Side-chain replacements in a minibinder against Minus agglutinin

The target is Minus agglutinin from Archangiaceae, possibly a single domain of it.

Target sequence: MVDPNAQKQEESEAKPESSGSNRGPPAPLTLERRRPECEPRPVSHLGGDALHDWCADTFPPNYYPGKDVLVDGKRFDALQVGAPVLWEIKTDRFDTYTPFLRNRVISDQVEELRREREIAVACGYGFVVGVSSAAHRTVLLNEEPLLEIVLTGC

Starting binder: MSIREEAFRAFEIVARAMGLDDEEEIRRMFRSKVKRYGIDSEEALRAFMRKLRRWYEDYKEELEEEQ

The two are predicted to dock like this:
Amino acid sequence: MVDPNAQKQEESEAKPESSGSNRGPPAPLTLERRRPECEPRPVSHLGGDALHDWCADTFPPNYYPGKDVLVDGKRFDALQVGAPVLWEIKTDRFDTYTPFLRNRVISDQVEELRREREIAVACGYGFVVGVSSAAHRTVLLNEEPLLEIVLTGC
Amino acid sequence: MSIREEAFRAFEIVARAMGLDDEEEIRRMFRSKVKRYGIDSEEALRAFMRKLRRWYEDYKEELEEEQ
């Protein structure tokens, strides 16, 4: 009854991601939930921050090393190997910021992350944020409790 | 000078005025702005420069309100 587009994505995701992981089956990333605009499109990292790019490629780890992923016109830092999870990597040294900078950074980041999460979820992906410091995670979660945030050590 | 480099120089001036003096951190914060605003065309550059001006004005206003 609610399965009108089962064949739209051609099952391409089910095979490429399954290699290299012995965890359970891929998340339920099905063709009937994948509109064309939700297809992940790898694009080169923006550059200008080698630490960020290294972290984005190694921590999730990234299904497309060296590449960001466009989904519905929004740029994400990585698509996780072995799971339909989009990542945003933040390498801000947030614990070193003044209160003004913390407030400014958090305001901009929360706005951005809410939009990214909304797009990711609407397209059938999980969404995870990686941050460098516990203080950064705490403040982001205080502002938006729905985020899933992990410490990367980057 | 490329569009992104022009945007970075303006951003760096504002960031340093706000007290951020670590060059690597300034570049990290700038890269976040490039991702968010897509600074790769003249139109995007102009939009970024307007937002950067507003950011600096907000900073100055907050300093005055905290006095």

Every structure and every effect on binding here is a computer prediction, not a measurement.

The first variant makes the replacements Arg28Ser and Arg31Lys in the binder's second helix. The starting design, our reference, cannot be placed reliably on the target, so neither arginine has known partners. The variant scores below it. Its placement is just as uncertain, leaving no contacts to explain the drop.

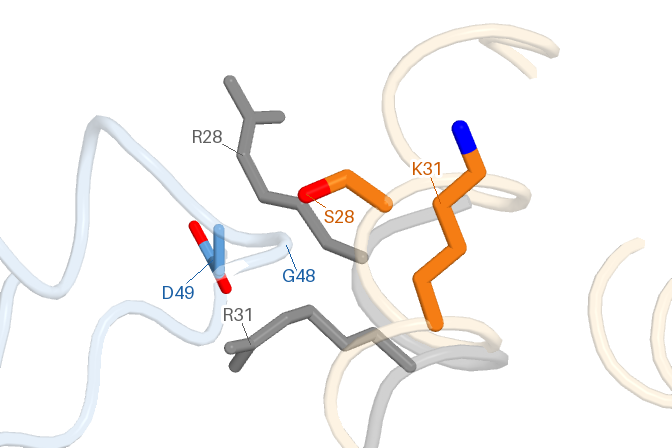
Arg28Ser and Arg31Lys near target Gly48 and Asp49, with the old binder overlaid on the new pose, old side chains gray, new ones orange and target residues blue. Throughout, dashed lines are the polar contacts of just the one model drawn; the discussion ignores those that don't recur across predictions.

Next, Arg28Glu is paired with Glu62Ser in the third helix, again with no contacts to go on. This also scores below the reference, and no dependable pose emerges to say why.

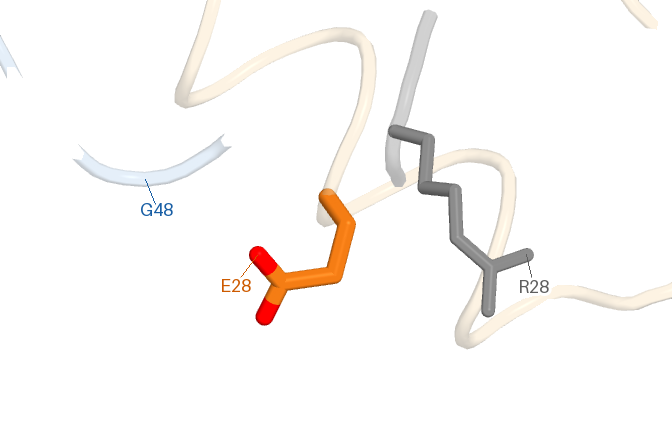
Arg28Glu near target Gly48, with the old binder overlaid on the new pose.

Glu25Gln and Lys33Ala remove two charges, of unknown role, from the second helix. The result falls below the reference. The docking remains unresolved, so the cause does too.

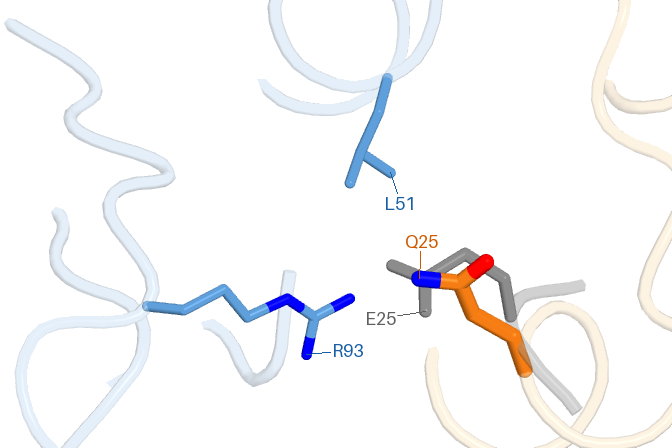
Glu25Gln near target Leu51 and Arg93, with the old binder overlaid on the new pose.

Asp58Glu and Glu62Tyr change two third-helix acids that have no assignable partners. The variant scores far above the start and becomes the reference. There is now a credible pose, with Glu58 forming a salt bridge to target Arg104 and Tyr62 lying against target Phe100. A longer acid and an aromatic ring plausibly suit these neighbors on one target helix, though their contributions cannot be separated.

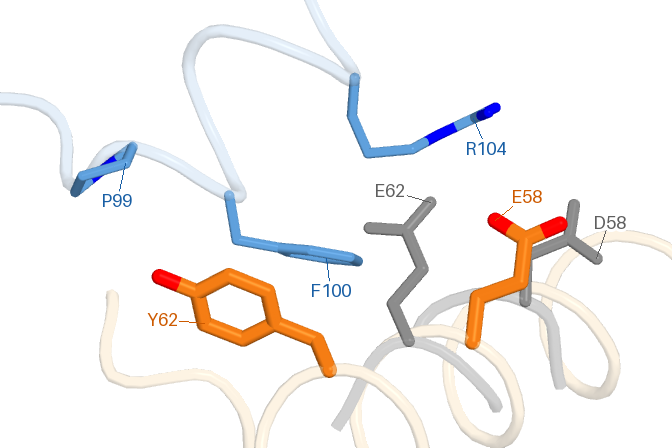
Asp58Glu and Glu62Tyr with target Pro99, Phe100 and Arg104.

Arg36Leu replaces a second-helix arginine that rests on target Asp108, hydrogen bonds to its backbone and pairs with target Glu111. It scores above the reference and is kept. Leu36 sits against target Asp108 and Glu112. Compact packing on the carbon portions of these acids may be worth more than a flexible salt bridge.

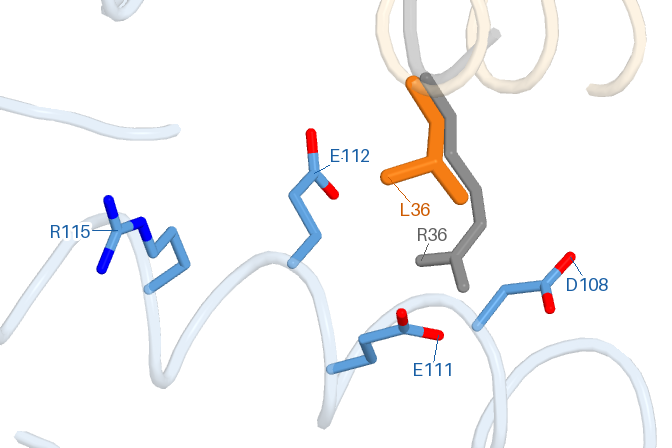
Arg36Leu with target Asp108, Glu111, Glu112 and Arg115.

Glu24Ala and Arg28Asn come together in the second helix. Glu24 has no lasting target contact, while Arg28 forms a salt bridge with target Asp49 and a hydrogen bond with Thr91, close to the positive Arg93. The pair scores above the reference and is carried forward. Asn28 keeps the Thr91 bond, although binder Met29 loses target Leu101 and binder Arg31 loses target Leu46 and Gly47. Relieving repulsion while retaining a hydrogen bond may help, but so may alanine's preference for helices.

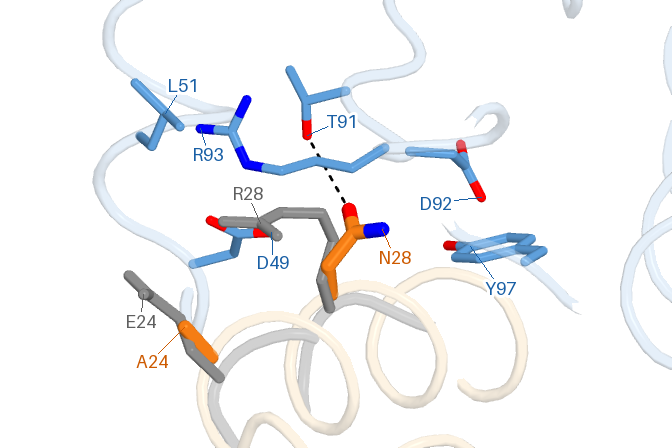
Glu24Ala and Arg28Asn with target Asp49, Leu51, Thr91, Asp92, Arg93 and Tyr97.

Lys33Leu, on the same helix, replaces a lysine salt-bridged to target Asp108. Scoring above the reference, it takes over that role. Leu33 only grazes target Val105, but the pose shifts. Binder Arg4 gains hydrogen bonds to the backbone of target Leu46 and Gly47. Binder Glu25 trades its hydrogen bonds to target Tyr97 and the Arg93 backbone for one to Thr96, and escapes the like charge of Asp92. The gain probably owes more to this resettling than to the leucine's own contact.

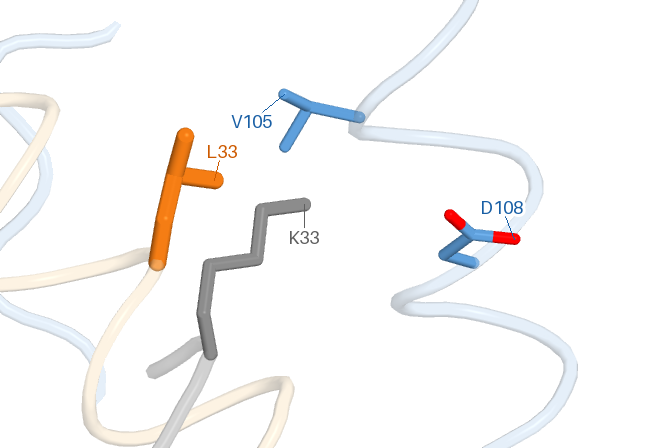
Lys33Leu with target Val105 and Asp108.

Tyr59Phe takes the hydroxyl off a third-helix ring that leans on target Phe100. It scores about level with the reference and is not adopted. Phe59 makes the same contact, suggesting that the hydroxyl contributes little.

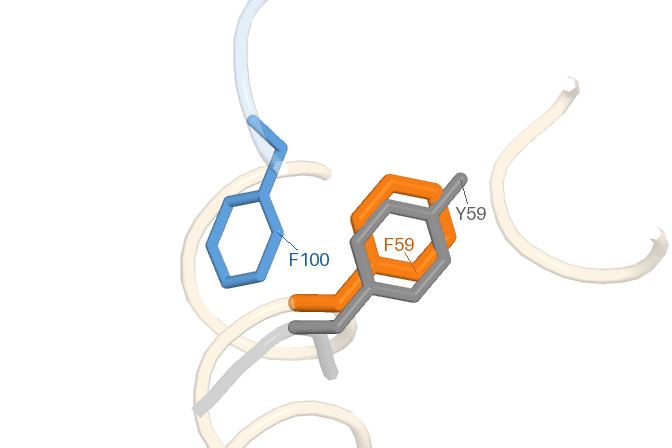
Tyr59Phe with target Phe100.

Tyr37Val changes a second-helix tyrosine that both packs against target Asp108 and hydrogen bonds to it. This variant lands far below the reference, and the binder can no longer be placed with confidence. Valine lacks the reach and the hydroxyl, and its branching is less comfortable in a helix; any of these could matter.

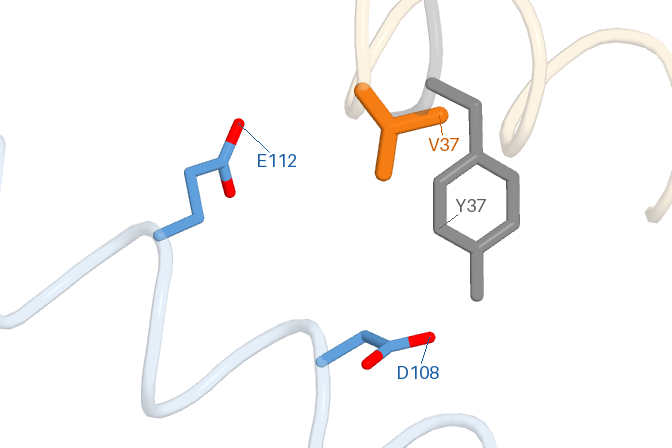
Tyr37Val near target Asp108 and Glu112, with the variant overlaid on the reference pose.

Leu33Pro is combined with Glu58Leu. Leu33 just brushes target Val105, whereas Glu58 lies against target Phe100 and pairs with Arg104. The combination scores far below the reference, with no trustworthy pose. Proline probably disrupts the second helix, and leucine cannot make the salt bridge, so either could be responsible.

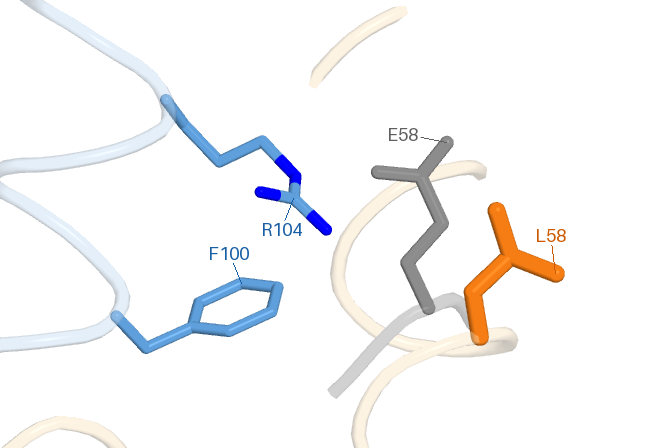
Glu58Leu near target Phe100 and Arg104, with the variant overlaid on the reference pose.

Arg4Gln and Glu25Gln alter the first-helix arginine bonded to the backbone of target Leu46 and Gly47, and the glutamate that engages target Arg93 and Thr96. The score is essentially unchanged, and the reference stays. Gln4 finds no regular partner, and Gln25 retains only packing against Thr96. The lost polar links seem to add little, perhaps because water competes for them.

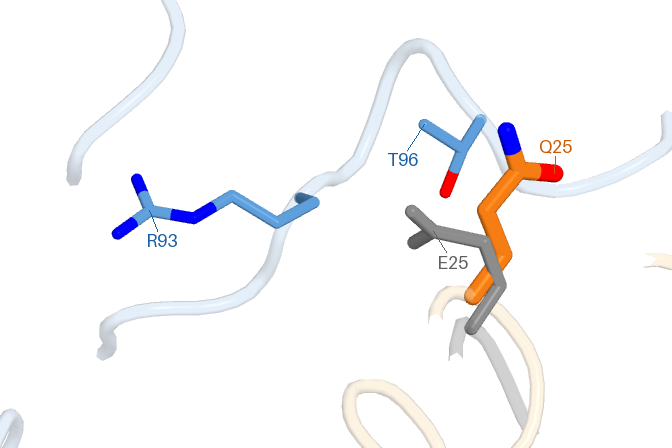
Glu25Gln with target Arg93 and Thr96.

Ser32Asp and Tyr62Pro replace a second-helix serine hydrogen bonded to target Asp92 and a ring resting on target Phe100. Together they score below the reference. Asp32 gains a hydrogen bond to target Tyr97 but sits against Asp92 and near Asp49, while Pro62 has no persistent contact. Binder Arg4 and Asn28 also lose their bonds to the target backbone. Charge repulsion and lost aromatic packing are both plausible costs.

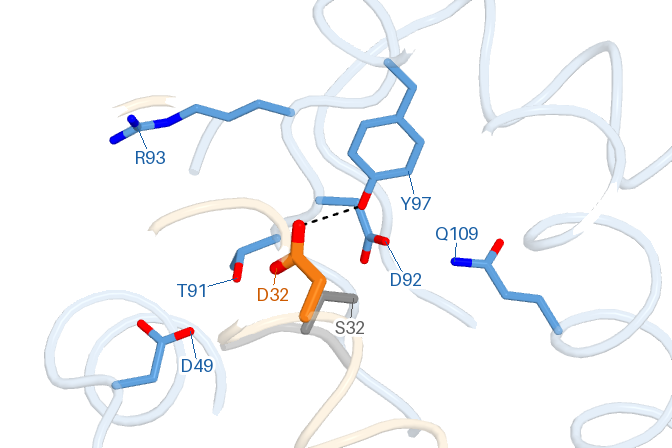
Ser32Asp with target Asp49, Thr91, Asp92, Arg93, Tyr97 and Gln109.

Ser32Tyr changes that same serine, alongside Leu36Glu at the leucine lying across target Asp108, Gln109 and Glu112. The outcome is far below the reference. In a shifted pose, Tyr32 contacts target Asp108 and Glu112, and Glu36 faces the like charge of Glu112. New contacts, including binder Leu20 with target Tyr97 and binder Asp22 with target Arg93, evidently do not compensate. Bulk at 32, repulsion at 36 or both may push the helix out of register.

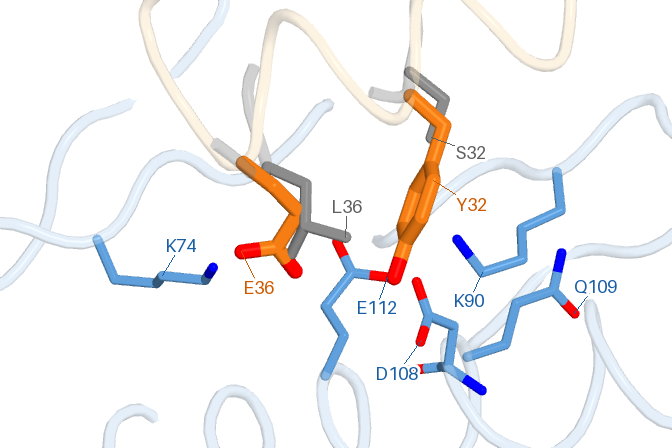
Ser32Tyr and Leu36Glu with target Lys74, Lys90, Asp108, Gln109 and Glu112, the old binder overlaid on the new pose.

Met18Ala and Tyr59His affect a first-helix methionine touching target Phe100 and Leu101, and a tyrosine that also meets Phe100. The variant scores far below the reference. It docks differently, with Ala18 at target Gln80 and His59 hydrogen bonded to the backbone of target Leu151. Thinning the hydrophobic cover around Phe100 likely undermines the original site, though neither replacement is tested alone.

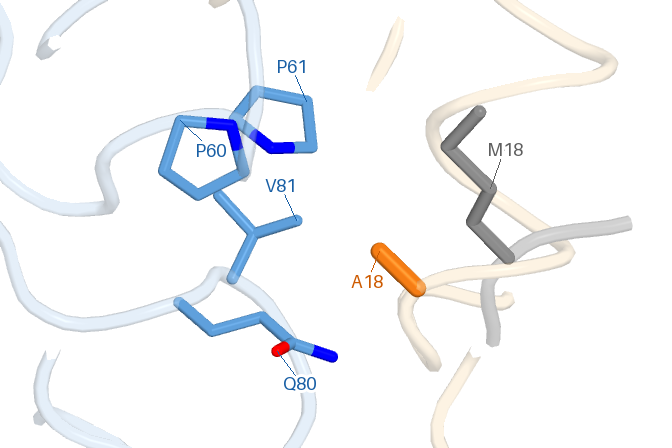
Met18Ala with target Pro60, Pro61, Gln80 and Val81, the old binder overlaid on the new pose.

Gly19His adds a side chain at a binder loop position that skims target Thr98. It scores on a par with the reference and is left behind. His19 hardly engages Thr98 either. Binder Glu25 loses its salt bridge to target Arg93 and its hydrogen bond to Thr96, again suggesting that these are dispensable.

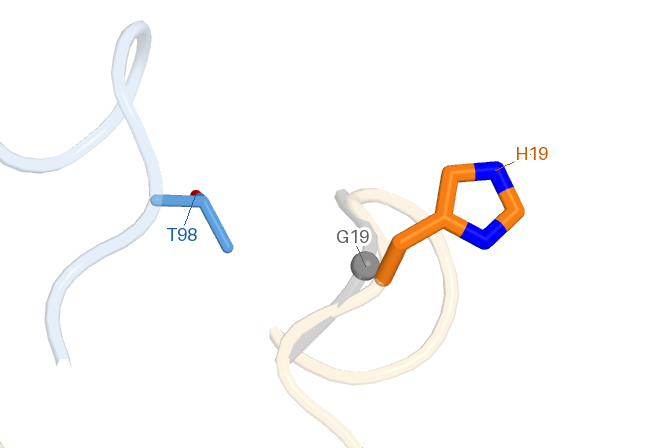
Gly19His with target Thr98.

Met18Ile puts a branched side chain in place of the methionine against target Phe100 and Leu101. The variant roughly ties with the reference, which stands. Ile18 keeps both contacts, although binder Met29 parts from target Val105. A hydrophobic residue of similar size appears to be enough here.

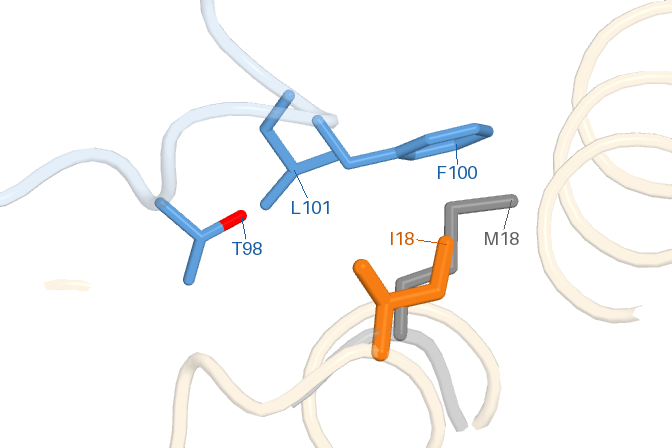
Met18Ile with target Thr98, Phe100 and Leu101.

The best design overall carries Glu24Ala, Arg28Asn, Lys33Leu, Arg36Leu, Asp58Glu and Glu62Tyr. It scores far above the start and has a confidently predicted interface.

Final binder: MSIREEAFRAFEIVARAMGLDDEAEIRNMFRSLVKLYGIDSEEALRAFMRKLRRWYEEYKEYLEEEQ

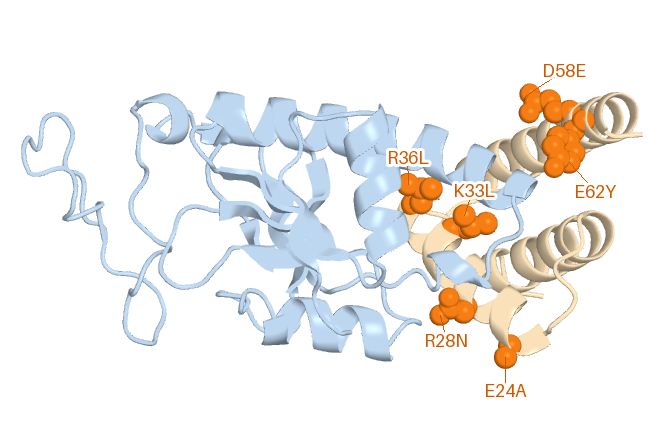
The final complex, with the target pale blue, the binder pale orange and side chains that differ from the start as orange spheres.

The predictions favor a binder that covers target Phe100 and Leu101 with hydrophobic side chains. That means methionine or isoleucine at binder position 18, tyrosine or phenylalanine at 59 and tyrosine at 62, supported by Leu20, Met29 and Trp55, which are not varied here. Beside this patch, binder Glu58 pairs with target Arg104. Farther along, around target Asp108 and Glu112, they favor leucine at binder position 36 and the hydrogen-bonding ring of Tyr37. Leucine is also preferred to lysine at 33, with binder Lys51 supplying a salt bridge to Asp108.

Facing the mixed charges of target Asp92 and Arg93, the favored combination is small and neutral: binder Asn28 and Ser32. The polar links from binder Arg4 and Glu25 look optional. The predictions argue against valine at 37 and, on the weaker evidence of paired replacements, against acids at 32 or 36, bulk at 32, prolines in the helices, losing the acid at 58 and stripping the hydrophobic cover from target Phe100.